# Side-chain replacements in a minibinder against a HEAT repeat protein

The target is a HEAT repeat domain-containing protein.

Target sequence: MSGPDIPLQAFAALLHSDNVATVCRALNMYQVAASYTRLSGGNPLEPLGGEVRLVAREILSRPPVEADEEIRAGFDHLSALNVLTSLAEPEDAELIARVLESTEDEQIRAVATLAAAAVRNQ

Starting minibinder: MKEEIKELFKKILEKVDELEDEEEVEEFKRDFINGAENFLDFIDEDDEPEEELFFILLEFIYENL

In silico complex, binder last:
Amino acid sequence: MSGPDIPLQAFAALLHSDNVATVCRALNMYQVAASYTRLSGGNPLEPLGGEVRLVAREILSRPPVEADEEIRAGFDHLSALNVLTSLAEPEDAELIARVLESTEDEQIRAVATLAAAAVRNQ
Amino acid sequence: MKEEIKELFKKILEKVDELEDEEEVEEFKRDFINGAENFLDFIDEDDEPEEELFFILLEFIYENL
């Protein structure tokens, strides 16, 4: 394994930001890191997976954000569902189903469908 | 910092396109591009520490491909 040292504490700090746009960017960075496992590589942020899962669950437990200058409508739900495609556990099936039932956003529906399938295949 | 990120992103995609397993490459590109585009769409000039962290992730992937 070569490459730069990964500053895990810096990434974790972004996950706990009071700014939802910052949290979403951290979630999307986690998805980039996790994508490497598709090529049988290691996820450099793997130690943060548990924290990311909890943050994603919390986001999905509340209404999706409304658009403002920093973030488009529903981007928090979209970002949370993206990471749950690799991180969801069987207990997340009900939460994901509630998002599918409530959303009118086609992108959210598409990613929630992928997350539900990922849970089903566990 | 955005230009360096975009250059490295492009290099990663070029290197991955040389791999033989088309299904793995397609799955990687779906997740990789989606996450990277979502990150870049909502970053502005005041987010330099986040750009540095993202660059570090891209460097890790590029060096281990």
């Amino acid at each position: 394994m070569s490459g730069p040292d990964i500053p895990l504490q810096a990434f974790a700090a972004l996950l706990h930001s009071d700014n939802v746009a910052t949290v979403c960017r951290a979630l999307n960075m986690y998805q980039v890191a996790a994508s490497y496992t598709r090529l049988s590589g290691g996820n450099p942020l793997e130690p943060l997976g548990g924290e990311v899962r909890l943050v994603a669950r919390e986001i999905l437990s509340r209404p999706p954000v409304e658009a403002d200058e920093e973030i488009r409508a529903g981007f928090d739900h979209l970002s949370a569902l993206n990471v749950l495609t690799s991180l969801a556990e069987p207990e997340d099936a009900e939460l994901i189903a509630r998002v599918l039932e409530s959303t009118e956003d086609e992108q959210i529906r598409a990613v929630a469908t992928l997350a539900a399938a990922a849970v089903r295949n566990q | 910092m955005k230009e360096e990120i975009k250059e490295l992103f492009k290099k990663i995609l070029e290197k991955v396109d040389e791999l033989e397993d088309e299904e793995e490459v397609e799955e990687f590109k779906r997740d990789f591009i989606n996450g990277a585009e979502n990150f870049l769409d909502f970053i502005d000039e005041d987010d330099e520490p986040e750009e540095e962290l993202f660059f570090i992730l891209l460097e890790f992937i590029y060096e281990n491909l």

Every structure and binding outcome here is a prediction from modelling, with nothing measured.

## Round 1: F28I

Binder F28, in helix 2, lies against the target's S35, Y36 and L39. With isoleucine there, predicted affinity decreases sharply, so the starting design remains the parent, the best so far on which each round builds. The variant cannot be placed reliably on the target. A shorter, β-branched side chain probably cannot fill the space the ring occupies.

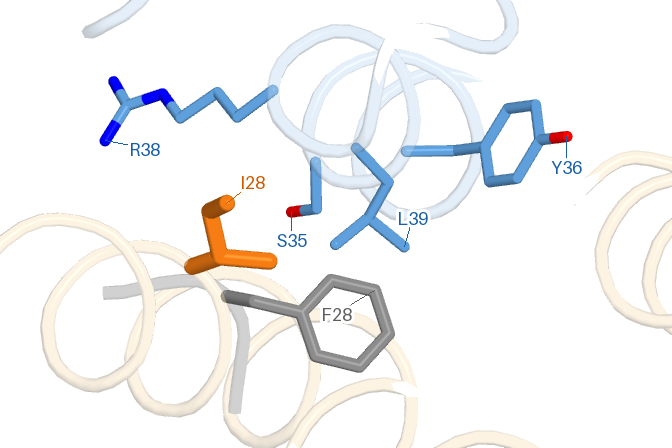
F28I beside target S35, Y36, R38 and L39, with the old side chain gray, the new one orange and target residues blue. In every panel, a dashed line is a polar contact in that particular model; only those that persist from model to model count as bonds in the text.

## Round 2: E63I

In helix 3, binder E63 hydrogen-bonds to the backbone of target G3. Isoleucine is predicted to be neutral and is not kept. It rests against G3 instead, while binder D41 gains a salt bridge to target R72. The original hydrogen bond seems dispensable, or its loss is offset.

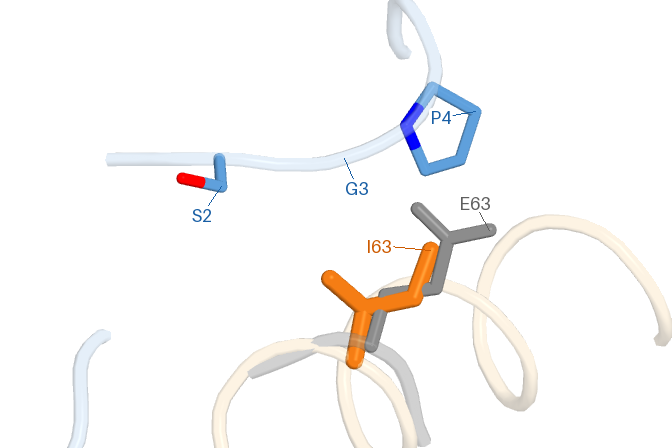
E63I with target S2, G3 and P4.

## Round 3: D41E

Binder D41, at the end of helix 2, only grazes target R72. The glutamate variant is predicted to bind better and becomes the parent. E41 both packs against R72 and forms a salt bridge with it, probably because the extra methylene brings the carboxylate within comfortable reach. Elsewhere, binder F42 picks up target E70, and binder L57 loses target F11.

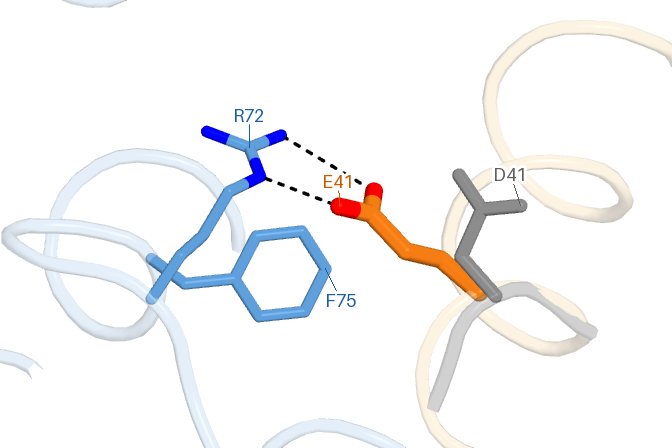
D41E with target R72 and F75.

## Round 4: F42Q

From the loop after helix 2, binder F42 contacts target E70, I71, R72 and F75. Glutamine leaves predicted affinity about the same, and the parent stands. Q42 hydrogen-bonds to the target backbone at A21 and R25 and lies against R25 and F75. These new polar contacts may compensate for the lost aromatic packing.

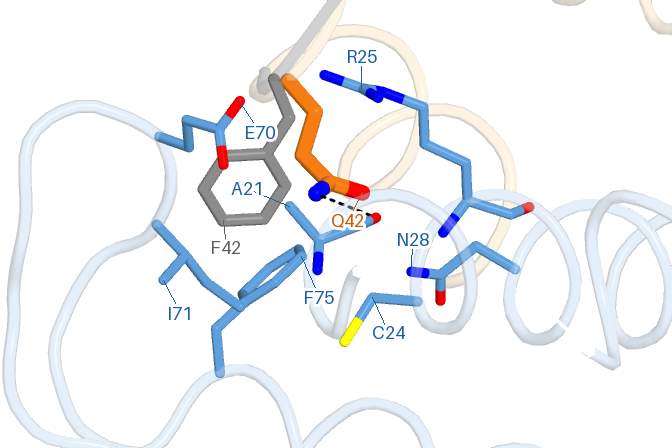
F42Q among target A21, R25, E70, I71 and F75.

## Round 5: E50F

Binder E50, in helix 3, touches target L14 and R25 and forms a salt bridge with the arginine. Phenylalanine is predicted to be strongly deleterious. The ring meets target L14, T22 and R25, but the salt bridge is gone, as is binder F42's contact with target E70. Extra packing apparently cannot substitute for a negative charge beside R25.

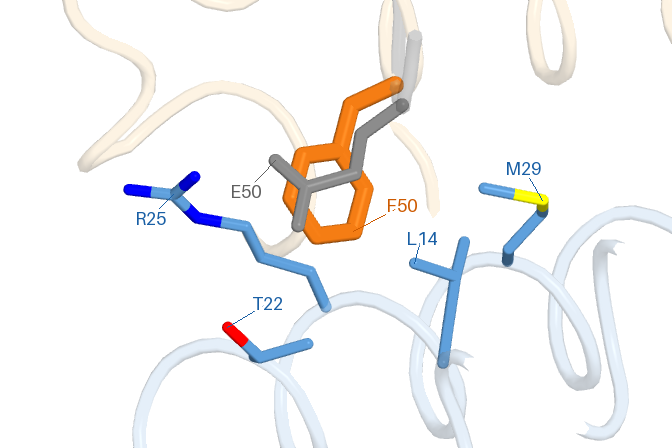
E50F with target L14, T22, R25 and M29.

## Round 6: E24A

Binder E24, in helix 2, makes only glancing contact with target R38, L39 and S40. Trimming it to alanine is predicted to be neutral, so the parent is unchanged. A24 still skims R38 and L39, and the glutamate presumably contributes little despite the nearby positive charge.

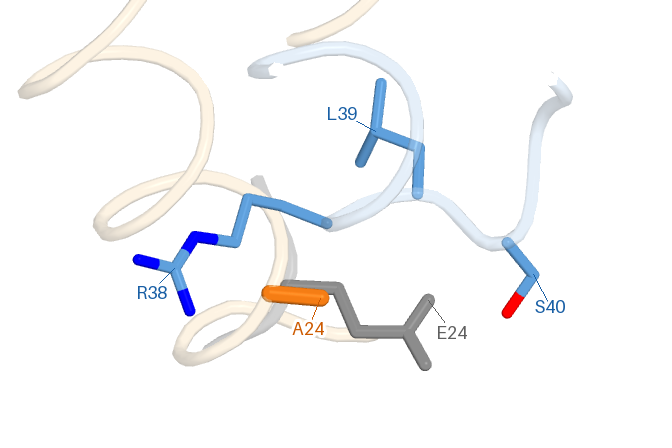
E24A near target R38, L39 and S40.

## Round 7: F42M

Methionine now replaces binder F42, the ring against target E70, I71, R72 and F75. Predicted affinity holds roughly steady, and phenylalanine stays. M42 contacts target A21, R25, I71 and F75 and makes a backbone hydrogen bond to R25, while binder D47 loses its salt bridge to that arginine. As with glutamine, this loop position seems able to trade one set of contacts for another.

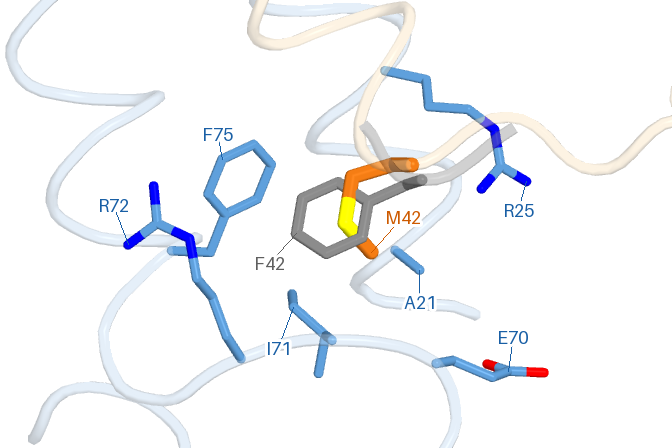
F42M among target A21, R25, E70, I71, R72 and F75.

## Round 8: N38D

Binder N38, in helix 2, sits against target N28 and F75. Aspartate, similar in shape but charged, is predicted to bind much worse. D38 keeps F75 and forms a salt bridge with target R72, but leaves N28. Binder E50 gains a hydrogen bond to target T22, while binder F42 loses target E70 and F75, and binder F60 loses target P4. The cost of partly burying a carboxylate beside an aromatic ring may outweigh the new ion pair.

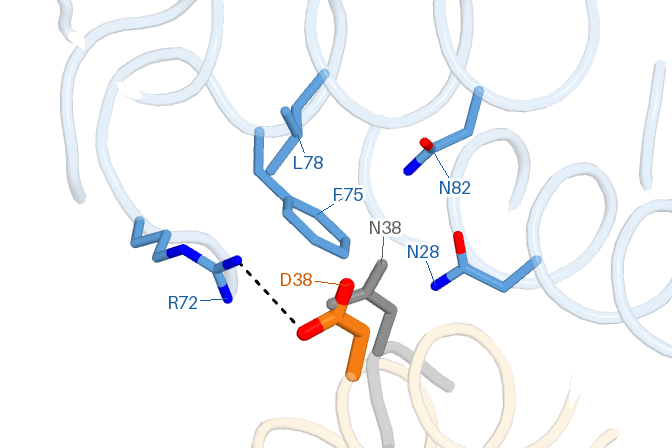
N38D with target N28, R72, F75, L78 and N82.

## Round 9: F39W

Binder F39, also in helix 2, packs against target R25 and M29. Predicted affinity decreases with tryptophan. W39 touches the same residues, and binder E50 even gains contact with M29, so the contacts do not explain the loss. The larger ring may simply fit less comfortably.

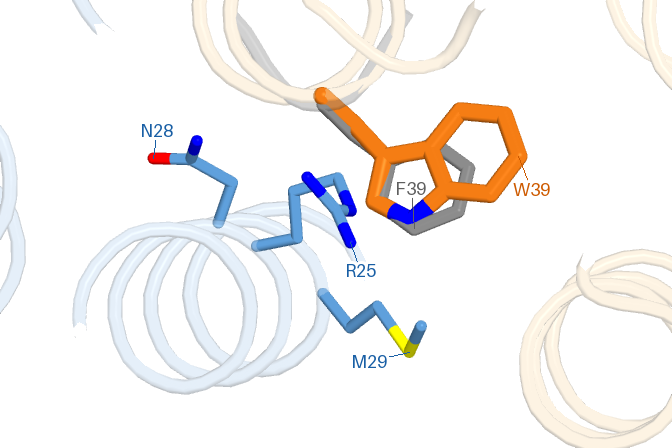
F39W with target R25, N28 and M29.

## Round 10: G35Y

Binder G35, in helix 2, scarcely reaches target N28, Q31 and V32. Tyrosine is predicted to be neutral and is not adopted. Its ring lies against target Q31, V32 and N82, but binder D31 loses its packing against target S35, and binder F42 loses target F75. The gains and losses plausibly cancel.

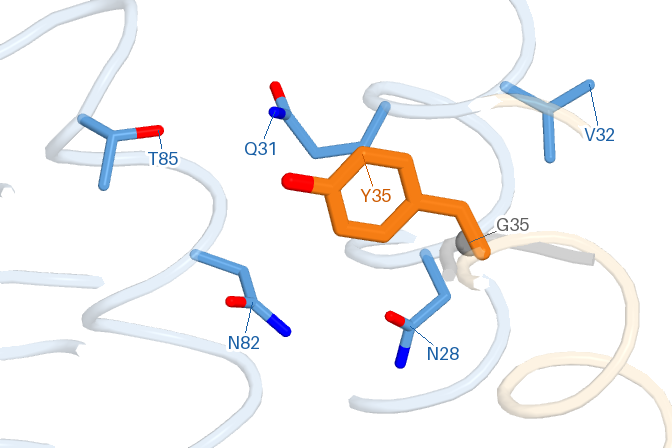
G35Y with target N28, Q31, V32, N82 and T85.

## Round 11: N64F

At the end of helix 3, binder N64 rests against target Y36 and makes a backbone hydrogen bond to it. Phenylalanine brings a large decrease in predicted affinity. The hydrogen bond survives, but the side chain now contacts target P4 instead of Y36. This site may suit a compact polar amide better than a bulky ring.

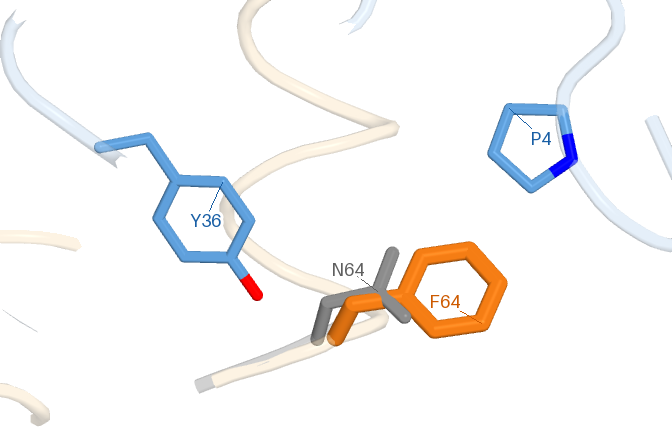
N64F with target P4 and Y36.

## Round 12: F54E

Binder F54, in helix 3, covers target M29 and V32. The glutamate variant is predicted to bind far worse. E54 keeps M29 and forms a salt bridge with target R25, but gives up V32. Binder F39 and I61 now touch that valine, while F39 loses R25 and binder F42 loses target E70 and I71. A salt bridge is probably poor compensation for putting charge on a hydrophobic patch.

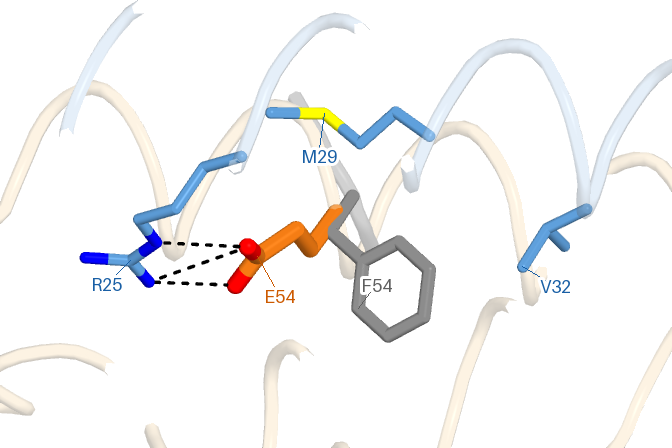
F54E with target R25, M29 and V32.

## Round 13: I56M

Binder I56, in helix 3, touches P7 in the target's N-terminal loop. Methionine makes no appreciable difference to predicted affinity and is not retained. M56 reaches target P4 as well as P7, while binder F60 exchanges target I6 for M1. The loop seems to accommodate either hydrophobic shape.

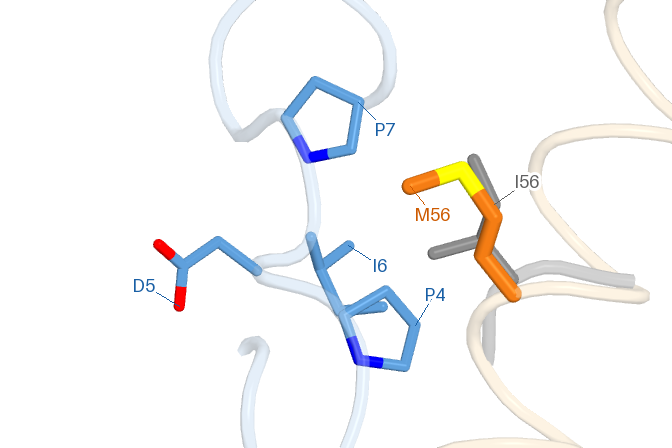
I56M beside target P4, D5, I6 and P7.

## Round 14: A36T

Binder A36, in helix 2, is only marginally in contact with target V32. Threonine is predicted to be beneficial, and it joins E41 in the new parent. T36 itself still only brushes V32, and the differences lie elsewhere. Binder D31 gains packing and a hydrogen bond with target Q31 while losing its salt bridge to target R38, and binder F39 gains a backbone hydrogen bond to target N28. Binder N38 and F42 lose target N28 and F75, respectively. Threonine may subtly reseat helix 2, though its own contacts do not account for the gain.

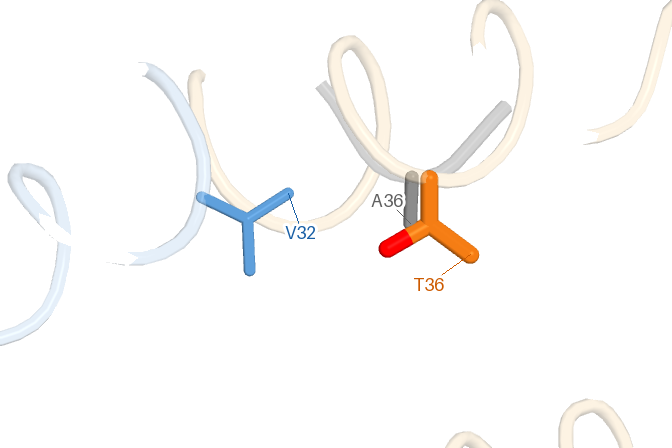
A36T with target V32.

## Round 15: I56Q

In this parent, binder I56 lies along target P4, I6 and P7. The glutamine variant is predicted to bind about as well, and isoleucine stays. Q56 only skims target D5, I6 and P7. Binder E59 loses target P4, and binder F60 loses target M1 and I6; meanwhile binder N38 regains target N28, and binder L65 adds a backbone hydrogen bond to target Y36. Together with methionine, this suggests that close packing at position 56 is not critical.

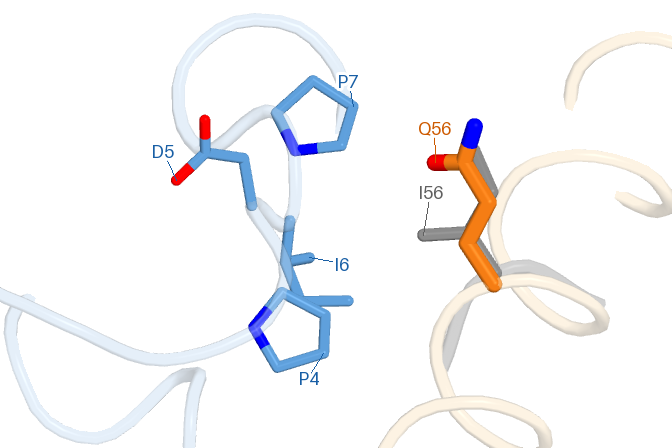
I56Q beside target P4, D5, I6 and P7.

## Round 16: E27G

Binder E27, in helix 2, leans on target R38. Removing the side chain is predicted to be neutral, leaving the parent as it is. G27 hardly reaches R38, and binder F60 loses target P4. Like binder E24, this glutamate appears to add little.

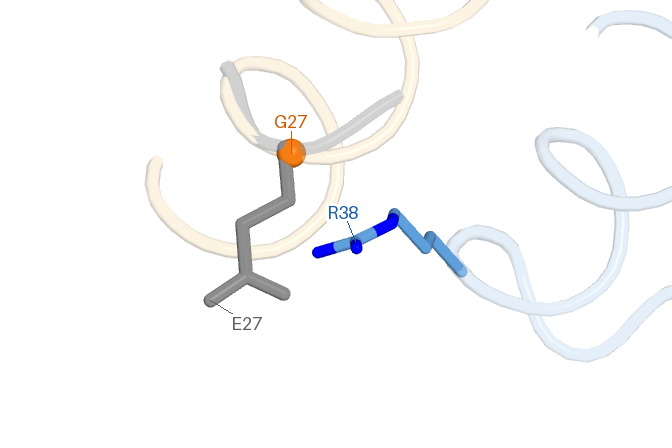
E27G with target R38.

## Round 17: N34T

Binder N34, in helix 2, hydrogen-bonds to target Q31 and N82. With threonine, predicted affinity is essentially unchanged, and the parent is kept. Both bonds disappear, along with binder F60's contact with target M1 and binder N64's hydrogen bond to the target S2 backbone. The amide's bonds may be worth little because water can satisfy the same groups.

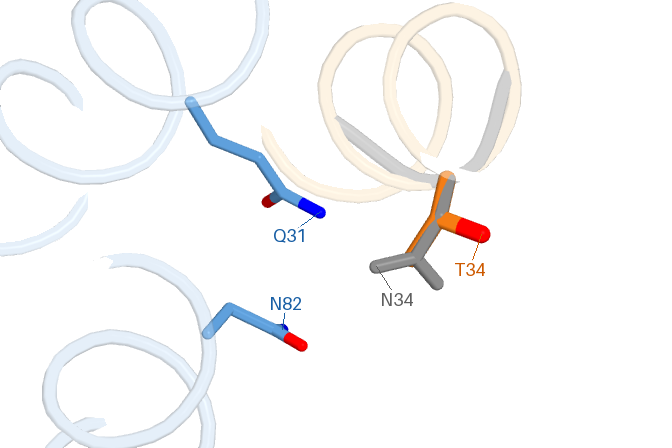
N34T with target Q31 and N82.

## Round 18: L57K

Binder L57, in helix 3, nestles against target M29, V32 and A33. Lysine is predicted to be severely deleterious. Modelling yields no dependable arrangement of the complex, so new contacts cannot be read. The likely problem is a charged amine among nonpolar side chains, with nothing to pair with.

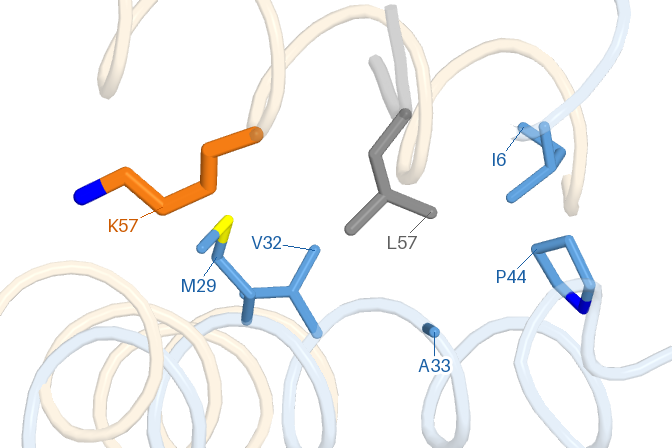
L57K, overlaid on the parent's pose, with target I6, M29, V32, A33 and P44.

## Round 19: N64W

Binder N64 here has its packing and backbone hydrogen bond with target Y36, plus a hydrogen bond to the target S2 backbone. Predicted affinity decreases steeply with tryptophan. W64 keeps both Y36 interactions but loses S2. Farther off, binder D31 loses target Q31 and binder F39 loses its hydrogen bond to target N28, although binder N38 regains contact there. Since phenylalanine also fares badly, aromatic bulk in place of a small amide is the likelier cause than any single lost contact.

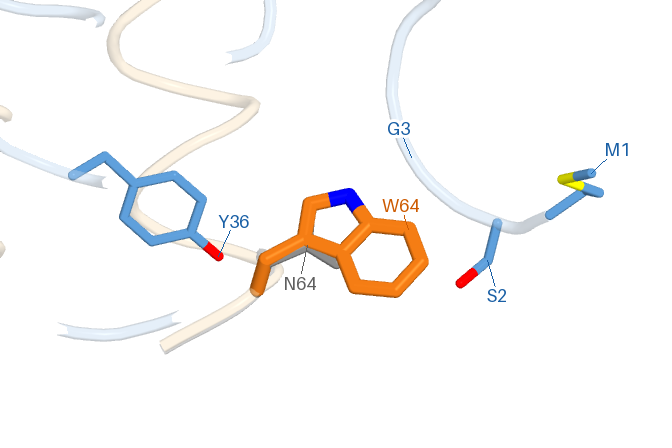
N64W with target M1, S2, G3 and Y36.

## The design with D41E and A36T

The best design overall carries D41E and A36T. It is predicted to bind better than the starting design, and its interface is modelled with confidence.

Final sequence: MKEEIKELFKKILEKVDELEDEEEVEEFKRDFINGTENFLEFIDEDDEPEEELFFILLEFIYENL

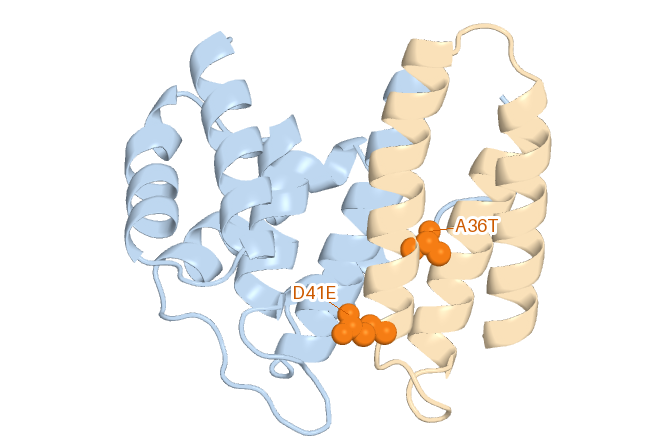
The whole final complex, with the target pale blue, the binder pale orange and the side chains from A36T and D41E as orange spheres.

## What this target wants from a binder

The predictions favor a hydrophobic core contributed by binder helices 2 and 3. Binder F28 covers target S35, Y36 and L39, while binder F39, F54 and L57 gather on the patch around target M29 and V32. Fit seems to matter as well as hydrophobicity, since phenylalanine is preferred to isoleucine at 28 and to tryptophan at 39.

Around that core, they favor glutamates at binder positions 41 and 50, paired with target R72 and R25, respectively. They also favor small neutral amides at binder 38 and 64, and threonine over alanine at 36, probably for an indirect reason. Binder positions 24, 27, 34, 35, 42, 56 and 63 tolerate the replacements tried, without predicted gain.

The changes to avoid in the binder are charge on the hydrophobic patch at 54 or 57, a carboxylate at 38, and aromatic rings at 50 or 64. A new salt bridge is no guarantee of better predicted binding: it accompanies a gain when an existing acid is lengthened at 41, but large losses when an acid replaces a packed, neutral residue at 38 or 54.